Engineer: The target is the putative pre-16S rRNA nuclease of Brucella melitensis biotype 2: MATAEIEEIPALLKPGQTVAGLDLGTKTIGLAVSDLGLSFAHPRPVIKRVKFTIDAQVLLKALETDKVGVIVIGLPMNMDGTAGPRVQATRAFVRTMQPLTDLPFVFWDERLSTVAAERALIGMDVSRGKRADRIDSAAAAFILQGALDRLHMMRRNDYDAG

The starting binder is a nanobody: DVQLVESGGGLVQAGGSLRLSCAASGFTSIFSNMYWGRQAPGKGREWVSDIGTVNDDTYYASSVKGRFTISRDNAKNTLYLQMNNLKPEDTALYYCVKFWLDDDYEMNEVWGQGTQVTVSS

Predicted starting complex, target first:
């Protein structure tokens, strides 16, 4: 229900839960889900956008199937650090989802990692004709992988500290 | 109906400070998707600053970063913009905006009438 920080994910996850990554596109919602060890992001089929209310239910069912406990969603900040209309749309999407689920959302700033560079690389692979149907979920997987790498470091540090 | 009323504008010398307020009424949500925008004379509308719904993350246009601070008081349904080290190029009509995503994924916006900020050199 609430928005959380990346640092809060370990306290929010119950044993056996996974983390999802979302990429809010103009025509699709990209989805990726972690393994049980929270080490690797695995893309899922995109959800083609029709109506928010329909698409939200498709998404929530997919999240339930994968035992997702936290949702990470990419914030498409401009490279100069400014927020644009796509950031506003992403925030509005999360706000509209929050009444529909108890799952916490975590924003992932796409500038903090290689996500922007990897999006460019995905575009190059699509140009070469590779797996076009899965590319939108590839971006979600890159978003999620960045968060998982950060979470892995925090998870080790939490055990070491205490 | 949602109504947005801005206040706190005025005439100030360069280097000065102002604090803008945006009072929201006509809704019962404890959190709103709101931001500050401005429109300088002869120019288009410009997004200025926005604040997160839960964790209070703040975001700023590059032209104001480090000088402006957005905040809110959920108990008063009020959004604030503290403007420090004002420059003549900050002269504009400042307004707050409430936005939401509809079922067709279209962004919808309600705008306040604005409060004028004039920075003299």
């Amino acid at each position: 229900m609430a928005t959380a920080e990346i640092e809060e994910i370990p306290a929010l996850l119950k044993p056996g839960q996974t983390v999802a990554g979302l990429d809010l596109g103009t025509k699709t919602i990209g989805l990726a889900v972690s393994d049980l060890g929270l080490s690797f992001a695995h893309p899922r089929p995109v959800i083609k956008r029709v109506k928010f209310t329909i698409d939200a239910q498709v998404l929530l069912k997919a999240l339930e199937t994968d035992k997702v406990g936290v949702i990470v969603i990419g914030l498409p900040m401009n490279m100069d650090g400014t927020a644009g209309p796509r950031v506003q749309a992403t925030r509005a999407f999360v706000r509209t989802m929050q009444p529909l689920t108890d799952l916490p959302f975590v924003f992932w700033d796409e500038r903090l990692s290689t996500v922007a560079a990897e999006r460019a690389l995905i575009g190059m692979d699509v140009s070469r004709g590779k797996r076009a149907d899965r590319i939108d979920s590839a971006a979600a997987a890159f978003i999620l992988q960045g968060a998982l790498d950060r979470l892995h470091m925090m998870r080790r540090n939490d055990y070491d500290a205490g | 109906d949602v109504q947005l009323v801005e206040s706190g504008g005025g005439l100030v010398q360069a280097g000065g400070s102002l604090r803008l307020s945006c009072a929201a009424s006509g809704f019962t949500s404890i959190f709103s998707n709101m931001y500050w925008g401005r429109q300088a004379p002869g120019k288009g509308r410009e997004w200025v600053s926005d604040i997160g719904t839960v964790n209070d993350d703040t975001y700023y246009a590059s032209s104001v970063k480090g000088r402006f601070t957005i905040s809110r008081d959920n108990a008063k349904n009020t959004l604030y913009l503290q403007m420090n080290n004002l420059k003549p190029e900050d002269t504009a009509l400042y307004y707050c905006v409430k936005f939401w995503l509809d079922d067709d994924y279209e962004m919808n916006e309600v705008w306040g009438q604005g409060t004028q900020v004039t920075v003299s050199s």

How does it sit on the target?

Analyst: It has no reliable placement. Every structure and binding outcome here is a computer prediction, not a measurement. Numbering runs sequentially along each chain rather than by an antibody scheme, and each mutant is compared with the baseline, the best design so far.

Engineer: Is Tyr59Ser/Asp103Trp, in the binder's CDR2 and CDR3 loops, predicted to strengthen or weaken binding?

Analyst: Predicted to weaken it. CDR2 loses an aromatic ring and CDR3 trades a small acid for a bulky ring, but neither design settles well enough for contacts to explain the result.

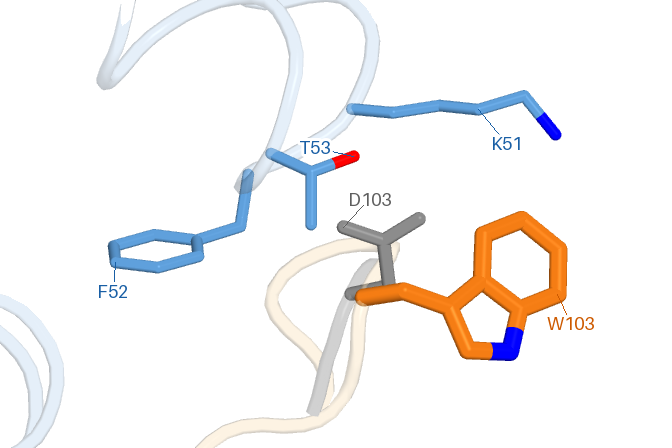
Asp103Trp, with the old side chain gray, the new one orange, and target Lys51, Phe52 and Thr53 blue. Throughout, dashed lines are the polar contacts of just the one model drawn; a bond that most other predictions lack is treated as absent in the text.

Engineer: Would you keep or drop Ser29Tyr/Phe99Val/Tyr105Gly?

Analyst: Drop it; predicted binding suffers. CDR1 gains a ring while CDR3 loses two. That may remove useful packing surface, though the placement is still too uncertain to tell.

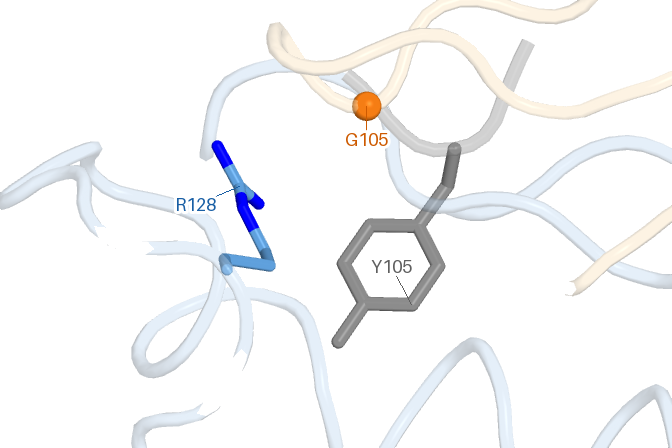
Tyr105Gly with target Arg128, the old binder laid onto the new pose.

Engineer: Should Asp50Arg, in CDR2, bind worse than the baseline?

Analyst: Yes, it is expected to bind worse. A short acid becomes a long, positive side chain. Either charge or size could matter, and there are no dependable contacts to distinguish them.

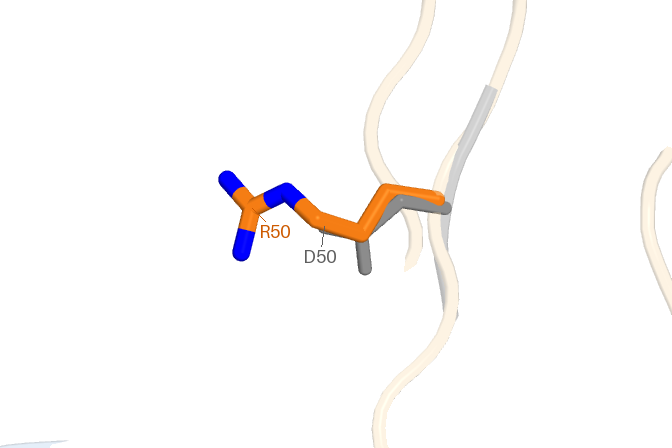
Asp50Arg, the old binder laid onto the new pose, with no target residue near enough to draw.

Engineer: Would Phe31Met/Asp56Gly/Tyr105Phe, one replacement in each CDR, bind any differently?

Analyst: Yes, more weakly in the prediction. It removes a ring, a charge and a hydroxyl, respectively. The binder remains unsettled and the cause unclear, so the starting design stays the baseline.

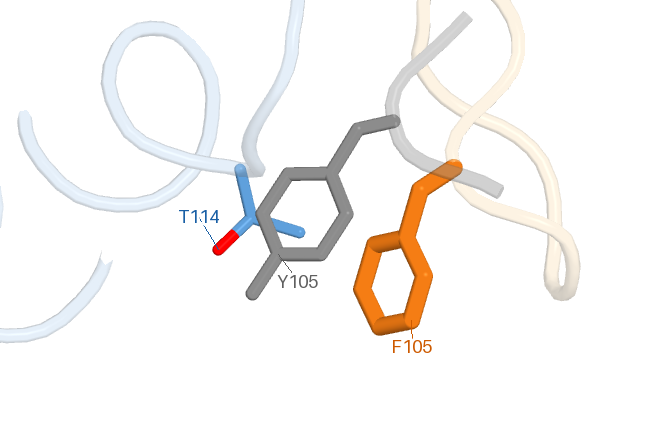
Tyr105Phe with target Thr114, the old binder superimposed on the new pose.

Engineer: Pick the word for Asn108His, in CDR3: stronger or weaker?

Analyst: Stronger, as modelled, and it becomes the baseline. The binder now takes a definite position, with CDR3 against the target helix carrying Ala89 and Ala92. His108 itself makes no consistent target contact, so its effect may be indirect, perhaps through loop shape.

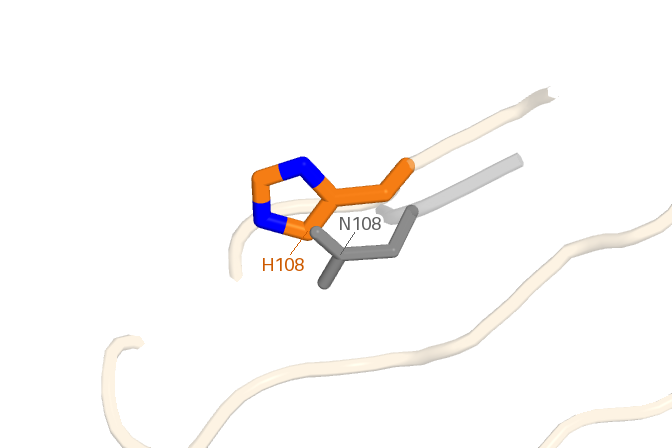
Asn108His, with no target residue close enough to show.

Engineer: Does Phe99Gln retain, exceed or fall short of that baseline's binding?

Analyst: It falls short in the prediction. In CDR3, Phe99 rests against target Ala92, and with glutamine the binder loses its defined placement. In this version of the binder, the ring seems to help hold the interface together.

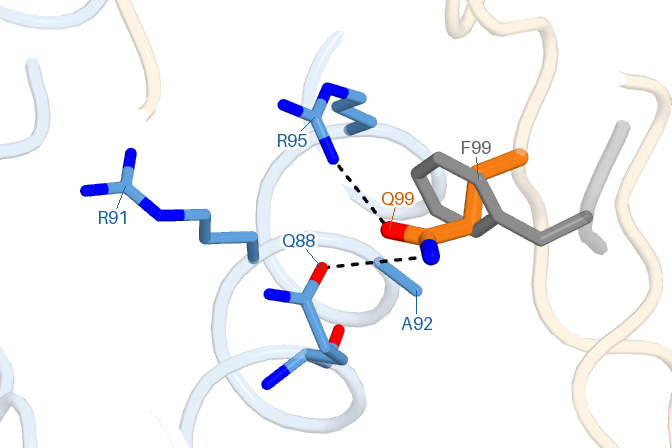
Phe99Gln with target Gln88, Arg91, Ala92 and Arg95.

Engineer: Does Val54Lys/Asn55Thr/Met107Val strengthen or weaken binding?

Analyst: It is predicted to strengthen it slightly, and all three carry forward. In CDR2, Val54 only grazes target Pro99, whereas Lys54 lies against it and hydrogen-bonds to its backbone. Thr55 gives up asparagine's contacts with target Ala2 and Gln98, and binder Asp57 loses its bond to target Thr3.

In CDR3, the shorter Val107 covers target Ala89 and Ala92 instead of Gln88 and Ala89. Binder Leu101 now meets target Phe52, and binder Asp103 meets target Thr53. The gains may narrowly outweigh the losses, but no single replacement can take the credit.

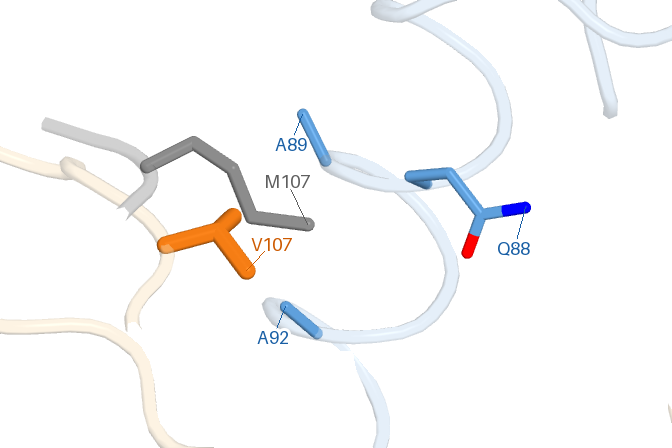
Met107Val with target Gln88, Ala89 and Ala92.

Engineer: On this baseline, would you keep or drop Phe99Gln?

Analyst: Either way; predicted binding hardly shifts, so the baseline stays. Phenylalanine lies against target Ala92 and Arg95, while glutamine keeps the first contact and hydrogen-bonds to the arginine. CDR3's additional contacts may now make the ring dispensable.

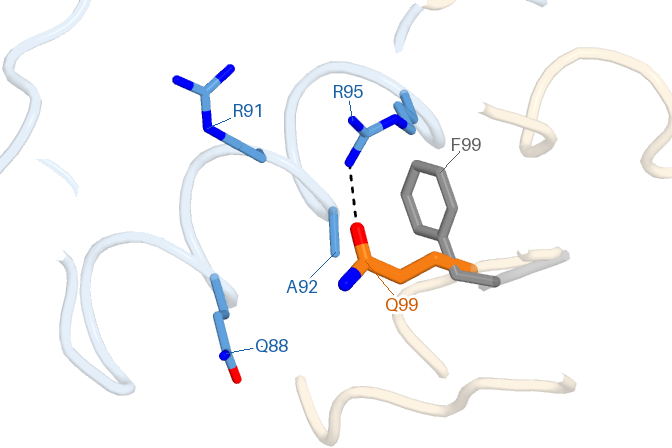
Phe99Gln beside target Gln88, Arg91, Ala92 and Arg95.

Engineer: Should Asp50Trp/Asp57Met/Leu101Thr bind worse than the baseline?

Analyst: Yes, far worse by prediction, with no reliable placement left. In the baseline, Asp50 forms a salt bridge with target Arg95, Asp57 touches target Ala2, and CDR3's Leu101 nestles among target Phe52, Ala92, Phe93 and Thr96. Tryptophan cannot supply the charge, and threonine is small and polar for that largely hydrophobic patch. Either loss could be costly, but their effects aren't separated.

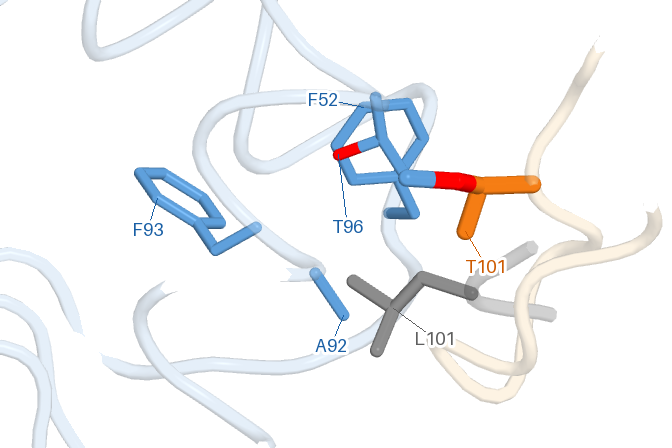
Leu101Thr with target Phe52, Ala92, Phe93 and Thr96.

Engineer: Would Ser29Phe/Asp57Ser/Phe99Gln bind any differently?

Analyst: Yes, more strongly as computed, making it the new baseline. Gln99 again hydrogen-bonds to target Arg95 and touches Ala92. Where Asp57 presses on target Ala2, Ser57 brushes target Met1, Ala2, Thr3 and Gln98. Binder position 29 has no lasting contact before or after. Since Phe99Gln alone is about neutral, the gain probably needs at least one of its partners, though the contacts don't show why.

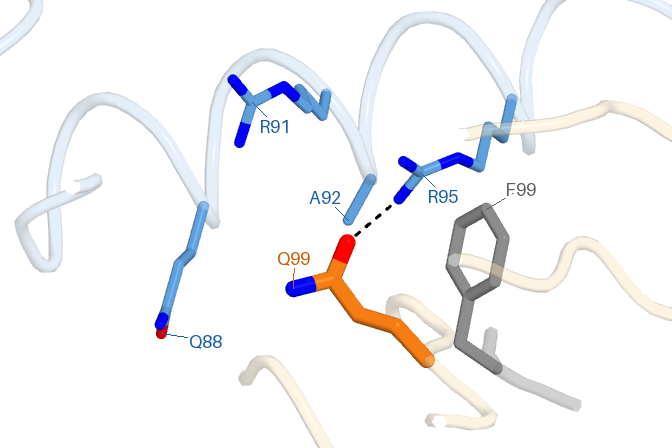
Phe99Gln and target residues Gln88, Arg91, Ala92 and Arg95.

Engineer: Stronger or weaker for Lys54Val/Gln99Glu/Asp102Thr?

Analyst: Neither; predicted binding is about equal, and the baseline holds. Glu99 turns the hydrogen bond with target Arg95 into a salt bridge. Val54 meets target Pro99, where lysine only skims target Met1, and position 102 grazes target Phe52 either way. Binder Leu101 loses target Ala92. The salt bridge brings no net gain in this combination, perhaps because stripping water from a charge has its own cost.

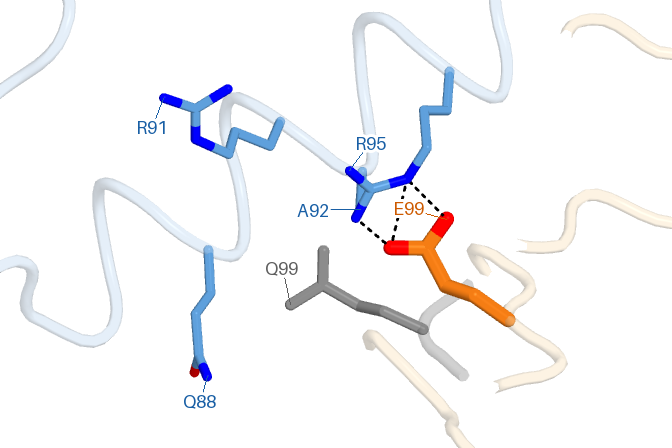
Gln99Glu with target Gln88, Arg91, Ala92 and Arg95.

Engineer: Does Lys54Gly/Val107Pro retain, exceed or fall short of the baseline's binding?

Analyst: It is predicted to retain it, and isn't carried forward. Gly54 loses only a faint touch on target Met1. Pro107 sits on target Gln88 and Ala89 rather than Ala89 and Ala92. The binder shifts, its Tyr59 leaving target Phe107 to bond with the backbone of target Met1 and Ala2. New contacts may offset the lost ones.

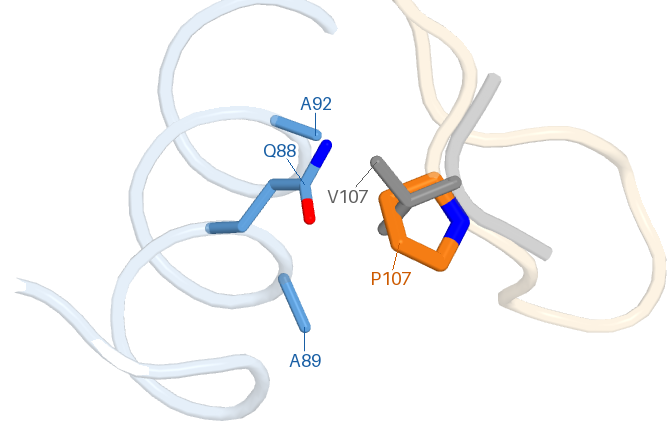
Val107Pro with target Gln88, Ala89 and Ala92.

Engineer: Is Asn33Trp/Lys54Thr/Asp103Glu predicted to strengthen or weaken binding?

Analyst: Predicted to weaken it. In CDR1, Trp33 trades asparagine's bond to the backbone of target Arg95 for one to Gln98. Thr54 makes no stable contact. Glu103 keeps the hydrogen bonds to target Phe52 and Thr53 but stops touching Lys51. The binder moves, breaking the salt bridge between its framework Lys65 and target Glu5. The larger side chains at 33 and 103 may displace it, though neither is isolated.

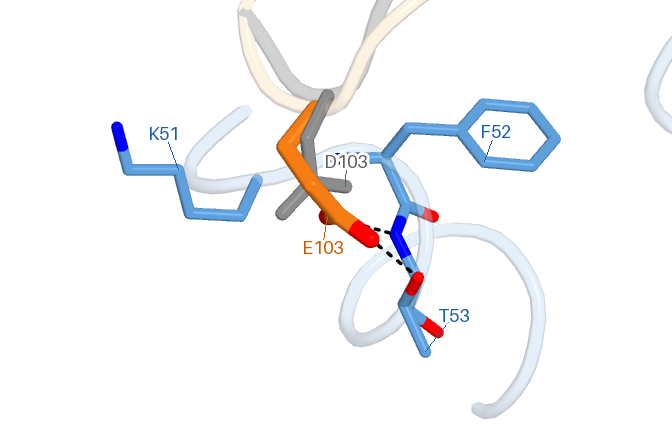
Asp103Glu with target Lys51, Phe52 and Thr53.

Engineer: Would you keep or drop Asp103Ala/Tyr105Phe?

Analyst: Drop it; predicted binding suffers badly, and the placement becomes uncertain. Asp103 hydrogen-bonds to the backbone of target Phe52 and Thr53, and to that threonine's side chain. Tyr105 lies among target Arg49, Lys51, Phe52 and Phe93 and hydrogen-bonds to Asp55. Removing both the carboxylate and the hydroxyl probably dismantles a polar anchor, even with the ring preserved.

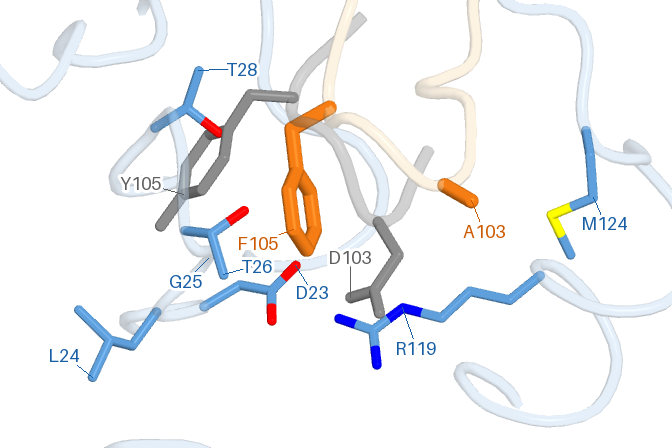
Tyr105Phe and Asp103Ala, the old binder laid onto the new pose, with target residues including Asp23, Leu24, Arg119 and Met124.

Engineer: Should the binder's Phe31Asp/Thr53Gly mutant bind worse than the baseline?

Analyst: No, it is expected to bind better, and both replacements are kept. Neither position, in CDR1 and CDR2 respectively, holds a target contact before or after. Nearby, however, binder Ser57 gains a hydrogen bond to target Arg95, while binder Thr58 and Tyr59 engage target Thr3. Glycine may let CDR2 settle differently, but Asp31 could also contribute.

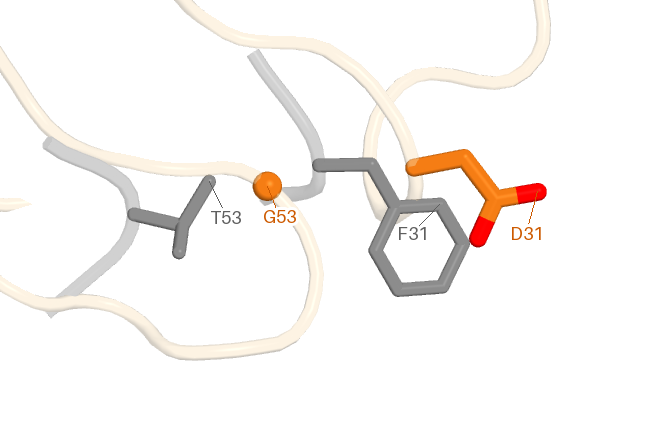
Thr53Gly and Phe31Asp, with no target residue within drawing range.

Engineer: Would Asp103Met bind any differently?

Analyst: Yes, more weakly as modelled, so aspartate stays. Methionine still lies against target Lys51 and Thr53 and keeps the backbone-to-backbone bond with Phe52, but aspartate's side-chain hydrogen bonds disappear. Binder Thr58 also loses a bond to target Thr3. Some packing is gained elsewhere, yet this single replacement suggests that packing cannot substitute for those polar contacts.

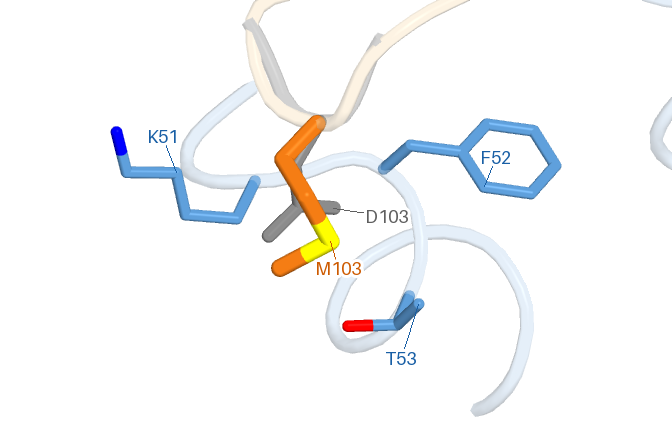
Asp103Met with target Lys51, Phe52 and Thr53.

Engineer: Which design comes out best overall?

Analyst: The one carrying Ser29Phe/Phe31Asp/Thr53Gly/Val54Lys/Asn55Thr/Asp57Ser/Phe99Gln/Met107Val/Asn108His. It is predicted to bind far better than the start, with moderate confidence in its interface.

Its sequence is: DVQLVESGGGLVQAGGSLRLSCAASGFTFIDSNMYWGRQAPGKGREWVSDIGGKTDSTYYASSVKGRFTISRDNAKNTLYLQMNNLKPEDTALYYCVKQWLDDDYEVHEVWGQGTQVTVSS

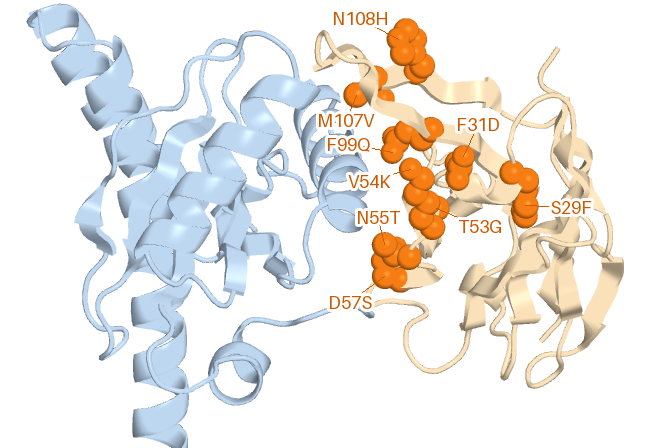
The whole final complex, with the target pale blue, the binder pale orange, and side chains that differ from the start as orange spheres.

Engineer: What does this target want from a binder?

Analyst: The predictions favor a CDR3 that combines polar anchors with hydrophobic packing. Asp103 bonds to target Phe52 and Thr53, Tyr105 offers its hydroxyl to target Asp55, and Leu101 fills the patch around target Phe52 and Phe93. The evidence is most direct for Asp103, since the other two change only in combinations.

They also favor an acid at binder position 50 facing target Arg95. Binder Ser57, Thr58 and Tyr59 hold the target's N-terminus, while Lys65 pairs with target Glu5. Position 107 accepts compact valine or proline against the helix. Once the surrounding contacts form, position 99 tolerates phenylalanine, glutamine or glutamate.

They argue against bulky replacements at 50, a small polar residue at 101, and removing the hydrogen-bonding groups at 103 and 105. Positions outside the interface deserve attention too, since Asn108His and Phe31Asp/Thr53Gly improve predicted binding without steady target contacts of their own.